Researcher: The target is the sodium-specific ATP synthase epsilon chain from Thermosediminibacteraceae, part of the enzyme's rotating central stalk. The binder is a nanobody of 124 residues. The sequences, each numbered from its first residue, are:

Target: MTFRFIMFSPSGSVEHDVTKLILPGLEGDIGVLARHAPEIIALRAGRLKVLGNDFEEYYSVGTGLVKVLPRETTVITEYFKRDGA

Starting nanobody: QVQLVESGGGLVQAGDSLTLSCAASGRISSVYNMGWFRQHPGKEREFVASISLKSNTKYYADSVKGRFTISRDDVKNMVYLQMNSLKPEDTAVYYCAATDKNAEYNSASEYDYWGQGTQVTVSS

Structure prediction before any mutation:
């Protein structure tokens, strides 16, 4: 099952339909799947992993906030860059 | 070996919407990213939006977020840019571009294939 992933920074945005996120939360890495209960997560600087049915993508991110909803997760971060490009 | 043809440009009023289309032909099975850049008079091309044909990840420049949407039709080998809430500062020549490598999505130097451009003019 997929959910919408959106990430914003001052330089731009990325959006994607994904199956799982691994987020660098303040208290440790947090996995998010579809139908995850609503939650606000404080984001630490670190590596954010994005998984789909046939792909993986990685981003270096700065500090920020994550709003989790059952069908959509929004990340607001001071910085992001796609790793491996 | 990849040919790109843009269409859909024109003269519109501020606040209007416009859809740009990019038709791709040739060796398109190897294309990794397609996207849109724009060039204002006397300036370098700047990134607008792109889409990965491998993962469907969509990227947007900050100046167009919330107003522009990129999409694709794999059957027709088309990429579209839906431009809403157009402003005079969106006036530019818009270029479709493609690359066959997993490179920086927002760097014009990483794109090897370019269309001829289509003019978008937004009057106040």
């Amino acid at each position: 099952m997929t959910f919408r992933f959106i990430m914003f920074s001052p330089s731009g945005s990325v959006e994607h339909d994904v199956t799982k996120l691994i987020l660098p939360g303040l208290e440790g890495d947090i996995g998010v799947l579809a139908r995850h209960a609503p939650e606000i997560i404080a984001l630490r600087a670190g590596r954010l992993k994005v998984l789909g049915n046939d792909f993986e993508e990685y981003y270096s991110v700065g500090t920020g906030l994550v709003k989790v909803l059952p069908r959509e997760t929004t990340v607001i971060t001071e910085y992001f860059k796609r790793d491996g490009a | 070996q990849v040919q790109l043809v843009e269409s859909g440009g024109g003269l519109v009023q501020a606040g209007d919407s416009l859809t740009l289309s990019c038709a791709a032909s040739g060796r398109i099975s190897s294309v990794y990213n397609m996207g849109w850049f724009r060039q204002h008079p006397g300036k370098e091309r700047e990134f607008v939006a792109s889409i990965s044909l491998k993962s469907n990840t969509k990227y947007y420049a900050d100046s167009v977020k919330g107003r522009f949407t990129i999409s694709r039709d794999d059957v027709k080998n088309m990429v579209y840019l839906q431009m809403n809430s157009l402003k005079p500062e969106d006036t530019a020549v818009y270029y479709c571009a493609a690359t066959d490598k997993n490179a920086e999505y927002n760097s014009a130097s990483e794109y090897d294939y370019w269309g001829q451009g289509t003019q978008v003019t937004v009057s106040s």

How does the starting design sit?

Modeller: The structures and outcomes here are all computed, not measured, so any effect on binding is a prediction that may prove wrong. In the model, the nanobody lies along the target's S13–H16 strand. Binder K58, in CDR2, and Y60 and D62, in the framework just after it, pair backbone to backbone with target E15, S13 and S11. Nearby, binder S55 and T57 reach target H16 and E57, S55 also rests against F55, and K65 touches F8. Binder Y59 lies against target V14 and Y59 and hydrogen-bonds to Y59 and R82. From CDR3, N102 and the backbone of A103 also hydrogen-bond to R82.

Researcher: The first trial pairs two CDR2 mutations, N56Y and K58V. How would you describe their impact on binding?

Modeller: Strongly negative, most likely, so the starting design remains the current lead. N56 has only marginal contact with target E15 and H16, while K58 pairs with E15 through its backbone and lies against it. The variant gets no reliable placement, so its new contacts can't be read. Valine removes a positive charge beside acidic E15, which may contribute, but the trial doesn't separate the two mutations.

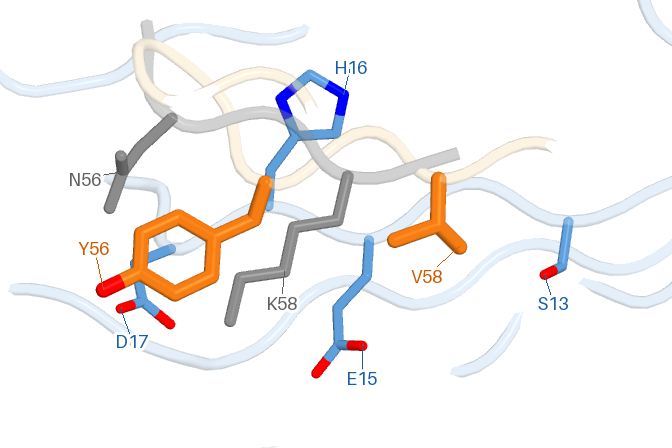
Close-up of N56Y and K58V, with the old side chains in gray, the new ones in orange and target residues S13, E15, H16 and D17 in blue. These views use one predicted model apiece and draw its polar contacts as dashes; the text counts only contacts that most of the models share.

Researcher: The next trial changes the same positions, this time to N56P and K58H. Is the variant expected to keep, gain or lose binding?

Modeller: It is likely to lose a great deal of binding, and the current lead stays as it is. Again the model can't place the complex with confidence, so there are no contacts to compare. Histidine carries less positive charge than lysine at neutral pH, so a weaker attraction to target E15 is one possible reason. Proline's rigidity at 56 could equally matter.

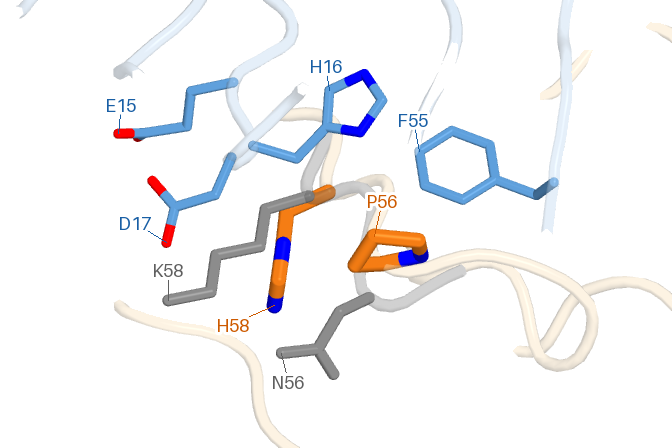
Close-up of N56P and K58H beside target residues E15, H16, D17 and F55.

Researcher: Now a single mutation in CDR1: N33D. Is binding to the target enhanced?

Modeller: Yes, greatly enhanced, by prediction, and N33D joins the current lead. N33 has no steady contact with the target, whereas D33 forms a salt bridge with target R82. Opposite charges attract, and this mutation stands alone, so the salt bridge is the likely source of the gain. Elsewhere, N102 now also touches target G84, while K58 no longer lies against E15 but keeps its backbone pairing.

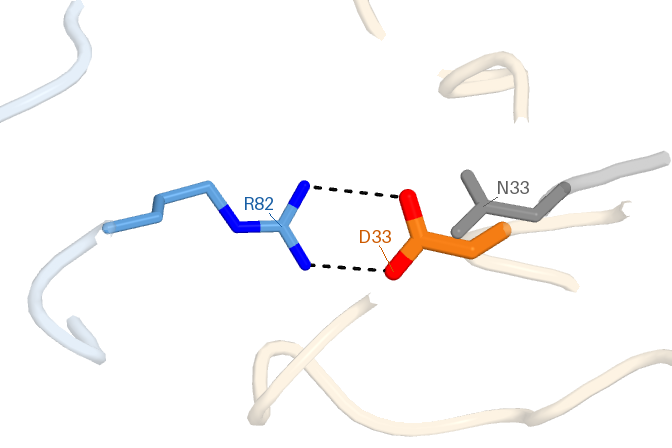
Close-up of N33D beside target residue R82.

Researcher: With D33 in place, the trial combines N56G in CDR2 with E110S in CDR3. What impact do you expect?

Modeller: Positive, most likely, and both mutations are carried forward. The contacts don't show why. N56 makes only marginal contact with target E15 and H16, and G56 grazes H16 alone. Position 110 has no steady target contact with either residue. The gain belongs to the pair, and neither mutation can claim it.

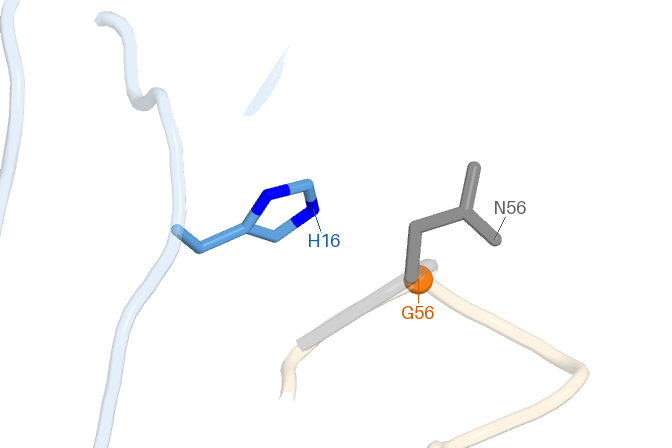
Close-up of N56G beside target residue H16.

Researcher: Next is A103S, in CDR3. Would this variant keep, gain or lose binding?

Modeller: It is likely to keep it, with no real change, so A103 stays in the current lead. The contact here is a hydrogen bond from the binder's backbone to target R82, and it is present with either residue. Serine adds only a small hydroxyl, which probably leaves that backbone contact undisturbed.

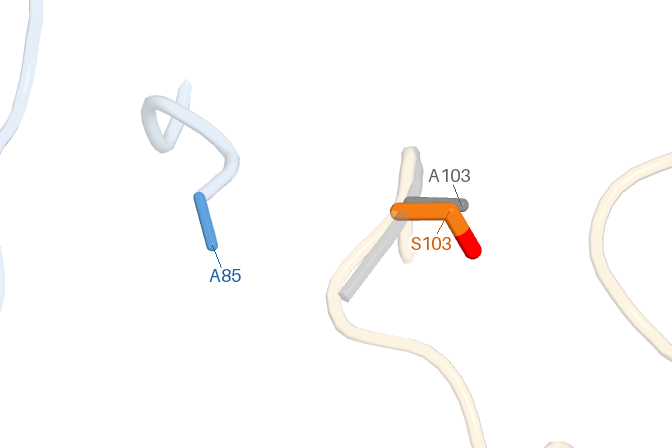
Close-up of A103S beside target residue A85.

Researcher: What if 103 becomes glycine while position 56 goes back to asparagine, as G56N with A103G? Is binding enhanced?

Modeller: No, it is predicted to be diminished, and the current lead is unchanged. Yet the listed contacts are the same: residue 56 still only grazes target H16, and the backbone at 103 still hydrogen-bonds to R82. The contacts therefore don't explain the loss, and this trial alone can't say which mutation causes it.

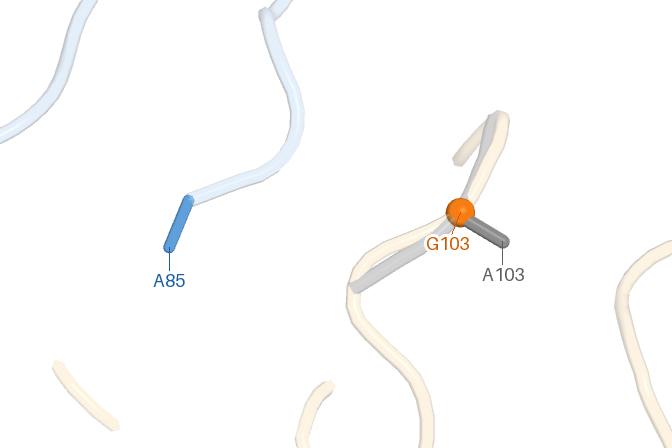
Close-up of A103G beside target residue A85.

Researcher: The next trial stays in CDR2, with S55L and G56S. How would you describe the impact?

Modeller: Strongly negative, most likely, so S55 and G56 remain. In the current lead, S55 lies against target F55, hydrogen-bonds to E57 and makes a backbone hydrogen bond to H16. The variant has no dependable placement. Leucine is bulkier than serine and can't hydrogen-bond through its side chain, a plausible reason for the loss, though G56S changes at the same time.

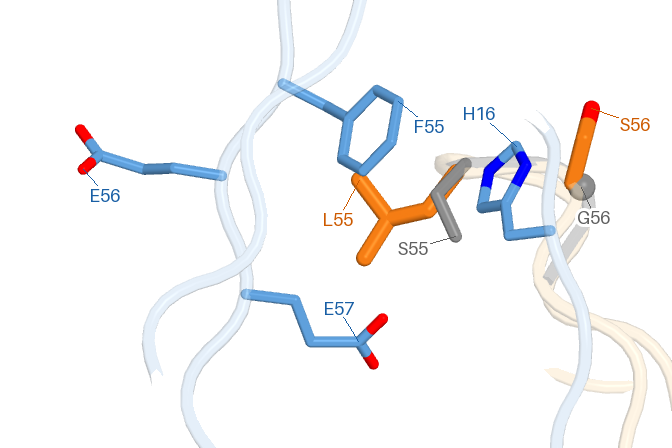
Close-up of S55L and G56S beside target residues H16, F55, E56 and E57.

Researcher: Consider V31P in CDR1 with T57S in CDR2. Is this variant expected to keep, gain or lose binding?

Modeller: It is likely to keep binding at about the same level, so neither mutation is adopted. Position 31 has no steady target contact before or after. S57 keeps the hydrogen bond to target E57 but loses T57's contact with H16, perhaps because serine lacks threonine's methyl group. Nearby, S55 gains contact with E57 and Y59 loses its hydrogen bond to R82. The gains and losses may roughly cancel.

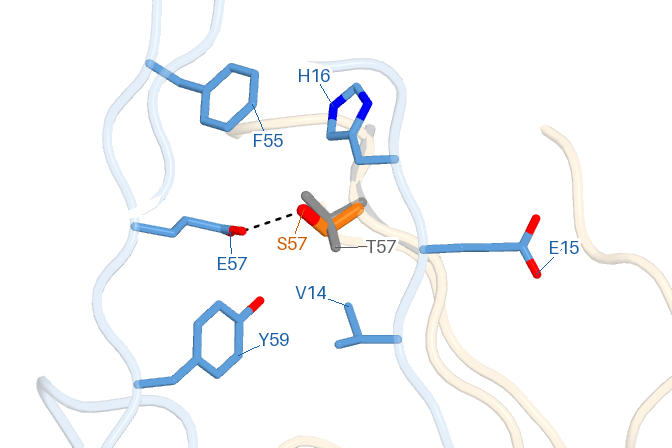
Close-up of T57S beside target residues V14, E15, H16, F55, E57 and Y59.

Researcher: Two positively charged residues come next: Y32K in CDR1 and N102R in CDR3. Do they enhance binding?

Modeller: No, binding is predicted to be diminished, and the current lead holds. N102 hydrogen-bonds to target R82 and touches G84. R102 touches G84 and A85 but brings a positive charge close to R82, and like charges repel, which probably hurts. Y32 makes slight contact with R82 and K32 makes none that is steady, so the second mutation may add to the loss.

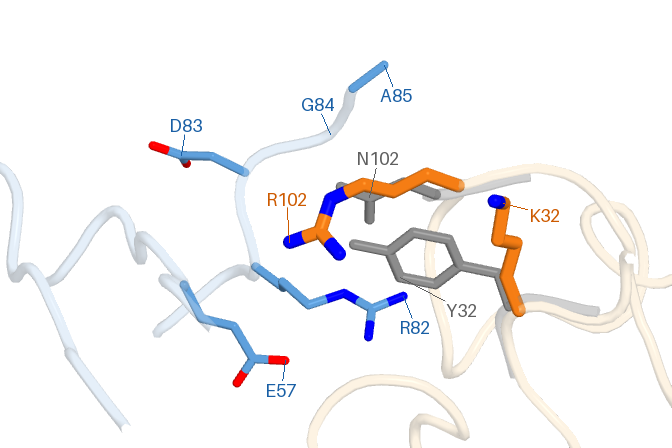
Close-up of Y32K and N102R beside target residues E57, R82, D83, G84 and A85.

Researcher: Then T57A in CDR2 with E104D in CDR3. What is the likely impact?

Modeller: Positive, most likely, and both mutations enter the current lead. A57 still lies against target H16 but gives up T57's hydrogen bond to E57. D104 keeps E104's salt bridge with K81, as expected of another acid, though without the broader packing. The backbone hydrogen bond from S55 to H16 also disappears. On contacts alone this looks like a loss, so the gain is unexplained and can't be assigned to either mutation.

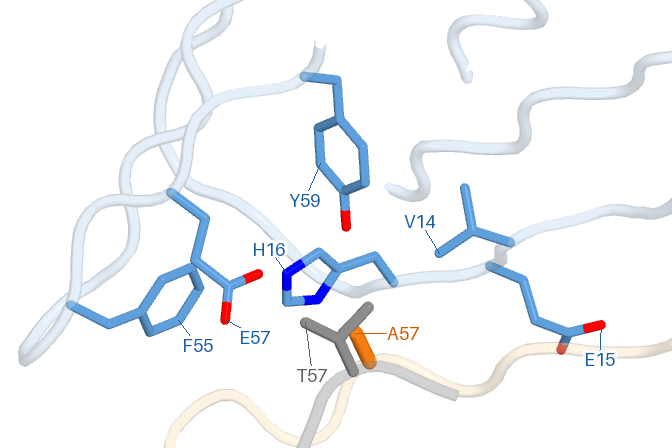
Close-up of T57A beside target residues V14, E15, H16, F55, E57 and Y59.

Researcher: From that new lead, S55N is tried alone. Would binding be kept, gained or lost?

Modeller: Most likely kept, at about the same level, and S55 stays. N55 still touches target F55 and hydrogen-bonds to E57, and it adds contact with H16. Asparagine is larger than serine but also polar, which may be why it is tolerated. The salt bridge between D104 and K81 is lost in this model, which might offset the added contact.

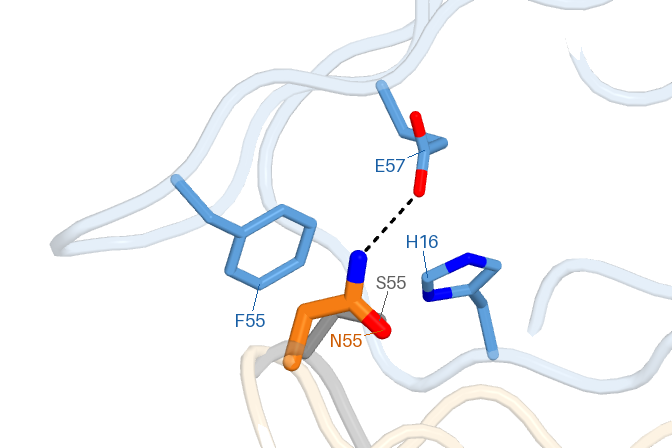
Close-up of S55N beside target residues H16, F55 and E57.

Researcher: A much larger residue at 55 comes with a smaller one at 59: S55W and Y59T, both in CDR2. Is binding enhanced?

Modeller: No, it is expected to be severely diminished, so the current lead remains. S55 contacts target F55 and E57, while Y59 lies against V14 and Y59 and hydrogen-bonds to Y59 and R82. The variant has no trustworthy placement to compare. Tryptophan's bulk and the loss of tyrosine's aromatic ring are both reasonable suspects, and the trial can't choose between them.

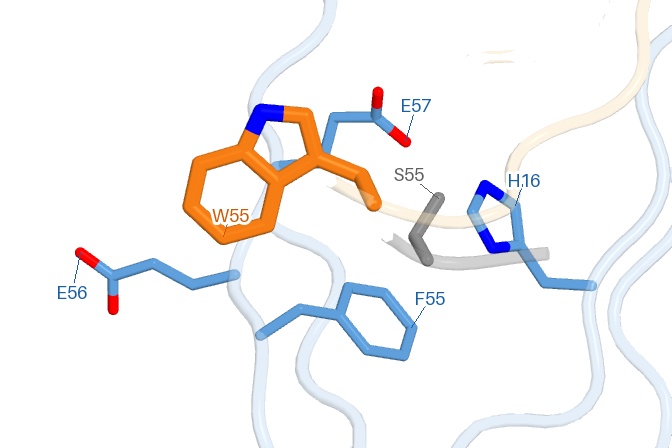
Close-up of S55W beside target residues H16, F55, E56 and E57.

Researcher: In CDR3, the trial joins N102S to Y105K. What impact would you expect?

Modeller: Strongly negative, most likely, and both original residues stay. N102's hydrogen bond to target R82 and its contact with G84 shrink to a slight touch on R82 from S102. Y105 lies against R82, whereas K105 lies against K81, placing two positive charges together. That repulsion may contribute, as may serine's shorter reach. Y59 gains contact with R82 as Y32 loses its own.

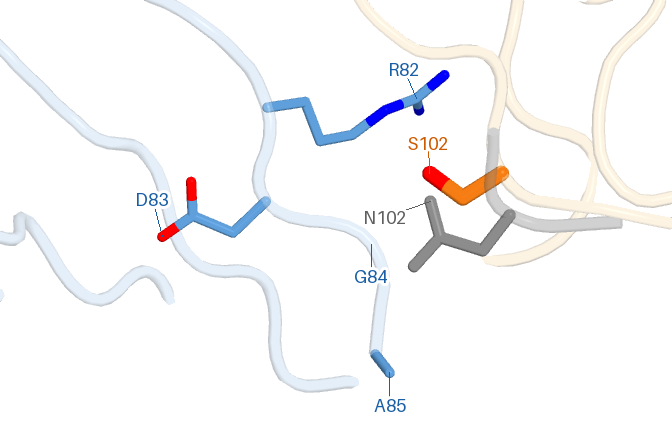
Close-up of N102S beside target residues R82, D83, G84 and A85.

Researcher: Two tyrosines change next: Y32F in CDR1 and Y59I in CDR2. Should this variant keep, gain or lose binding?

Modeller: It is likely to lose binding, so both tyrosines are retained. F32 only grazes target R82, where Y32 lies against it. I59 touches V14 and F80 but makes neither of Y59's hydrogen bonds, to target Y59 and R82. Isoleucine has no hydroxyl to make them, a likely part of the cost, though Y32F could share it. S55 gains contact with E57.

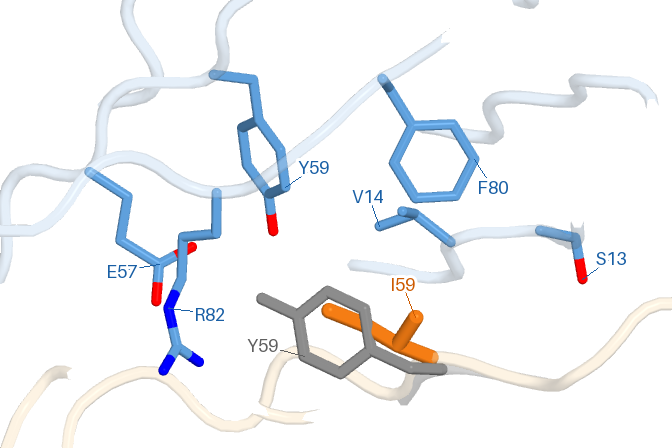
Close-up of Y59I beside target residues S13, V14, E57, Y59, F80 and R82.

Researcher: Y59L tests position 59 by itself. Is binding enhanced?

Modeller: No, the prediction is a large loss, and the current lead is unchanged. L59 keeps contact with target V14 but loses the contact with target Y59 and the hydrogen bonds to Y59 and R82. With only one mutation, the loss can be traced to this position. Leucine is greasy enough for V14 but has neither ring nor hydroxyl. Y32 shifts too, trading its contact with R82 for a hydrogen bond to E57.

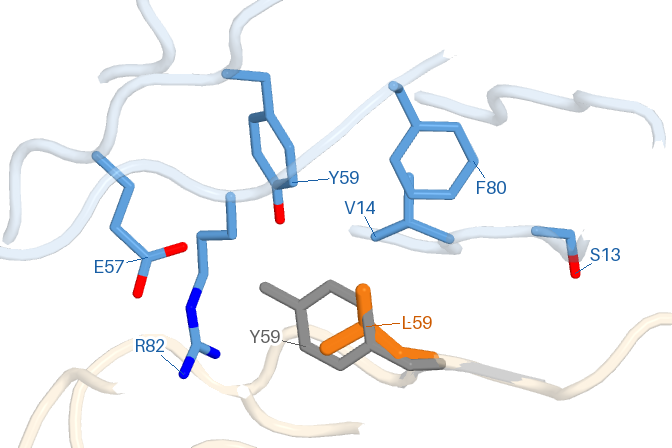
Close-up of Y59L beside target residues S13, V14, E57, Y59, F80 and R82.

Researcher: How would S55T in CDR2, together with Y105D in CDR3, affect binding?

Modeller: Negatively, most likely, so neither is adopted. T55 stays against target F55 but loses the hydrogen bond to E57. D105 has no steady contact, where Y105 lies against R82. Y32 and N102 also lose their contacts with R82, and N102 its touch on G84, while Y59 gains contact with F80 and R82. Losing tyrosine's large ring may matter at 105, but the two mutations aren't separated.

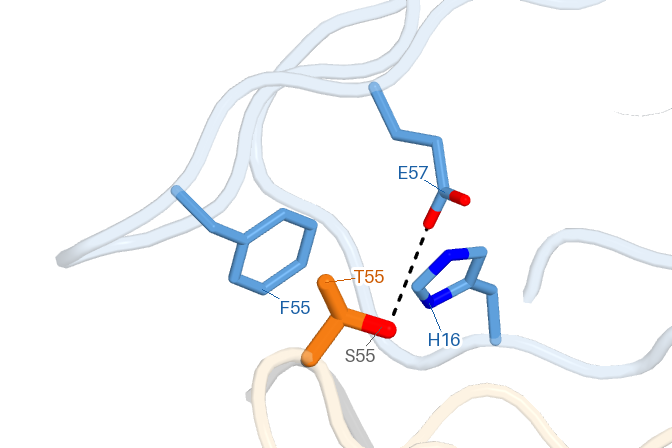
Close-up of S55T beside target residues H16, F55 and E57.

Researcher: A103G returns, now alone. Would it keep, gain or lose binding?

Modeller: It is likely to keep it, essentially unchanged, and A103 stays. The backbone hydrogen bond to target R82 is there with either residue, which fits a position whose side chain matters little. It also suggests that G56N carried most of the earlier pair's loss, although the current lead has changed since then.

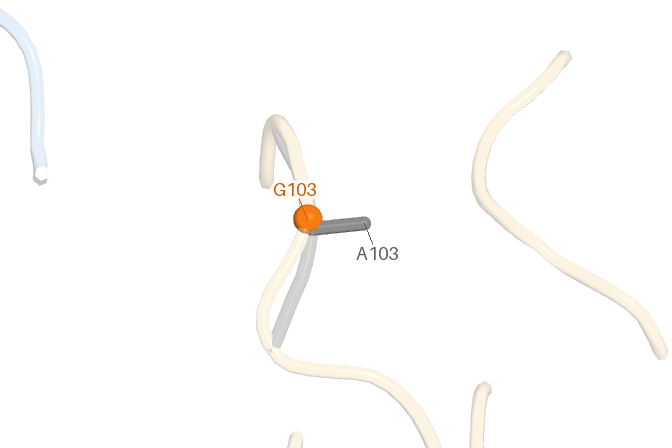
Close-up of A103G, with no target residue close enough to be drawn.

Researcher: Back in CDR2, the trial combines S55K and K58P. Is binding enhanced?

Modeller: No, it is predicted to be greatly diminished, and the current lead holds. S55 touches target F55 and hydrogen-bonds to E57, while K58 pairs with E15 through its backbone. The variant can't be placed reliably. Proline has no backbone N–H, so it may upset that pairing, but lysine's size at 55 could also be to blame.

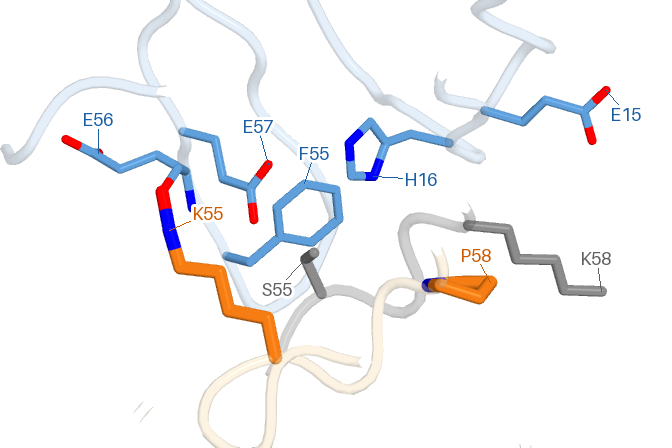
Close-up of S55K and K58P beside target residues E15, H16, F55, E56 and E57.

Researcher: And Y32P in CDR1 with D104G in CDR3: what is the likely impact?

Modeller: Negative, most likely, so neither mutation is kept. P32 loses Y32's contact with target R82, and G104 only grazes R82 in place of D104's salt bridge with K81. Glycine has no charge to hold that lysine, a probable part of the cost. The hydrogen bonds from N102 and the A103 backbone to R82 also go, as does N102's contact with G84. Y105 gains one to R82's backbone.

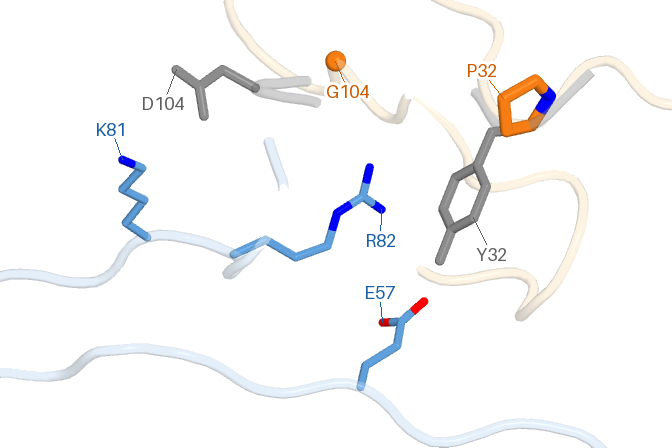
Close-up of Y32P and D104G beside target residues E57, K81 and R82.

Researcher: Which design stands as the overall best?

Modeller: The one that carries N33D, N56G, T57A, E104D and E110S. It is predicted to be far better than the starting design, and its modelled interface is confident.

Final nanobody: QVQLVESGGGLVQAGDSLTLSCAASGRISSVYDMGWFRQHPGKEREFVASISLKSGAKYYADSVKGRFTISRDDVKNMVYLQMNSLKPEDTAVYYCAATDKNADYNSASSYDYWGQGTQVTVSS

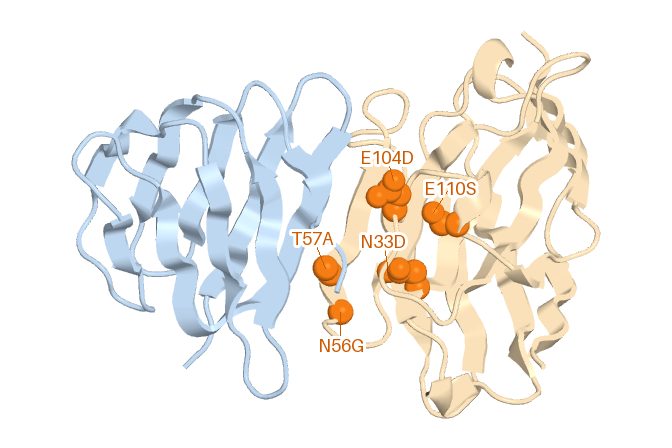
The whole final complex, with the target in pale blue, the binder in pale orange and the side chains that differ from the start as orange spheres.

Researcher: What, then, does this target want from a binder?

Modeller: The predictions favor meeting its positive patch, R82 and K81, with negative charge. D33 facing R82 is the clearest case, because that mutation was tried alone. An acid at 104 facing K81 also looks useful, though glycine there was tested only alongside Y32P. Added positive charge at 102 or 105 is best avoided: both such variants are predicted to be worse, each with a second mutation present.

Tyrosine is favored at 59, where leucine alone is very costly and isoleucine and threonine fare badly in pairs. Tyrosine at 32 and 105 and asparagine at 102 also look worth keeping, but every test of them was paired.

Along the target's S13–H16 strand, the predictions favor keeping K58, since valine, histidine and proline all coincide with large losses, again in pairs. Y60 and D62 continue that backbone pairing, and K65 touches F8, but none of the three was varied.

At 55, a small polar residue suits the spot beside F55 and E57: serine and asparagine score alike, while leucine, tryptophan and lysine appear only in failed pairs. Glycine at 56 and alanine at 57 belong to the best design, though their separate contributions are unknown. Position 103 is forgiving, since alanine, serine and glycine all leave its backbone contact with R82 in place.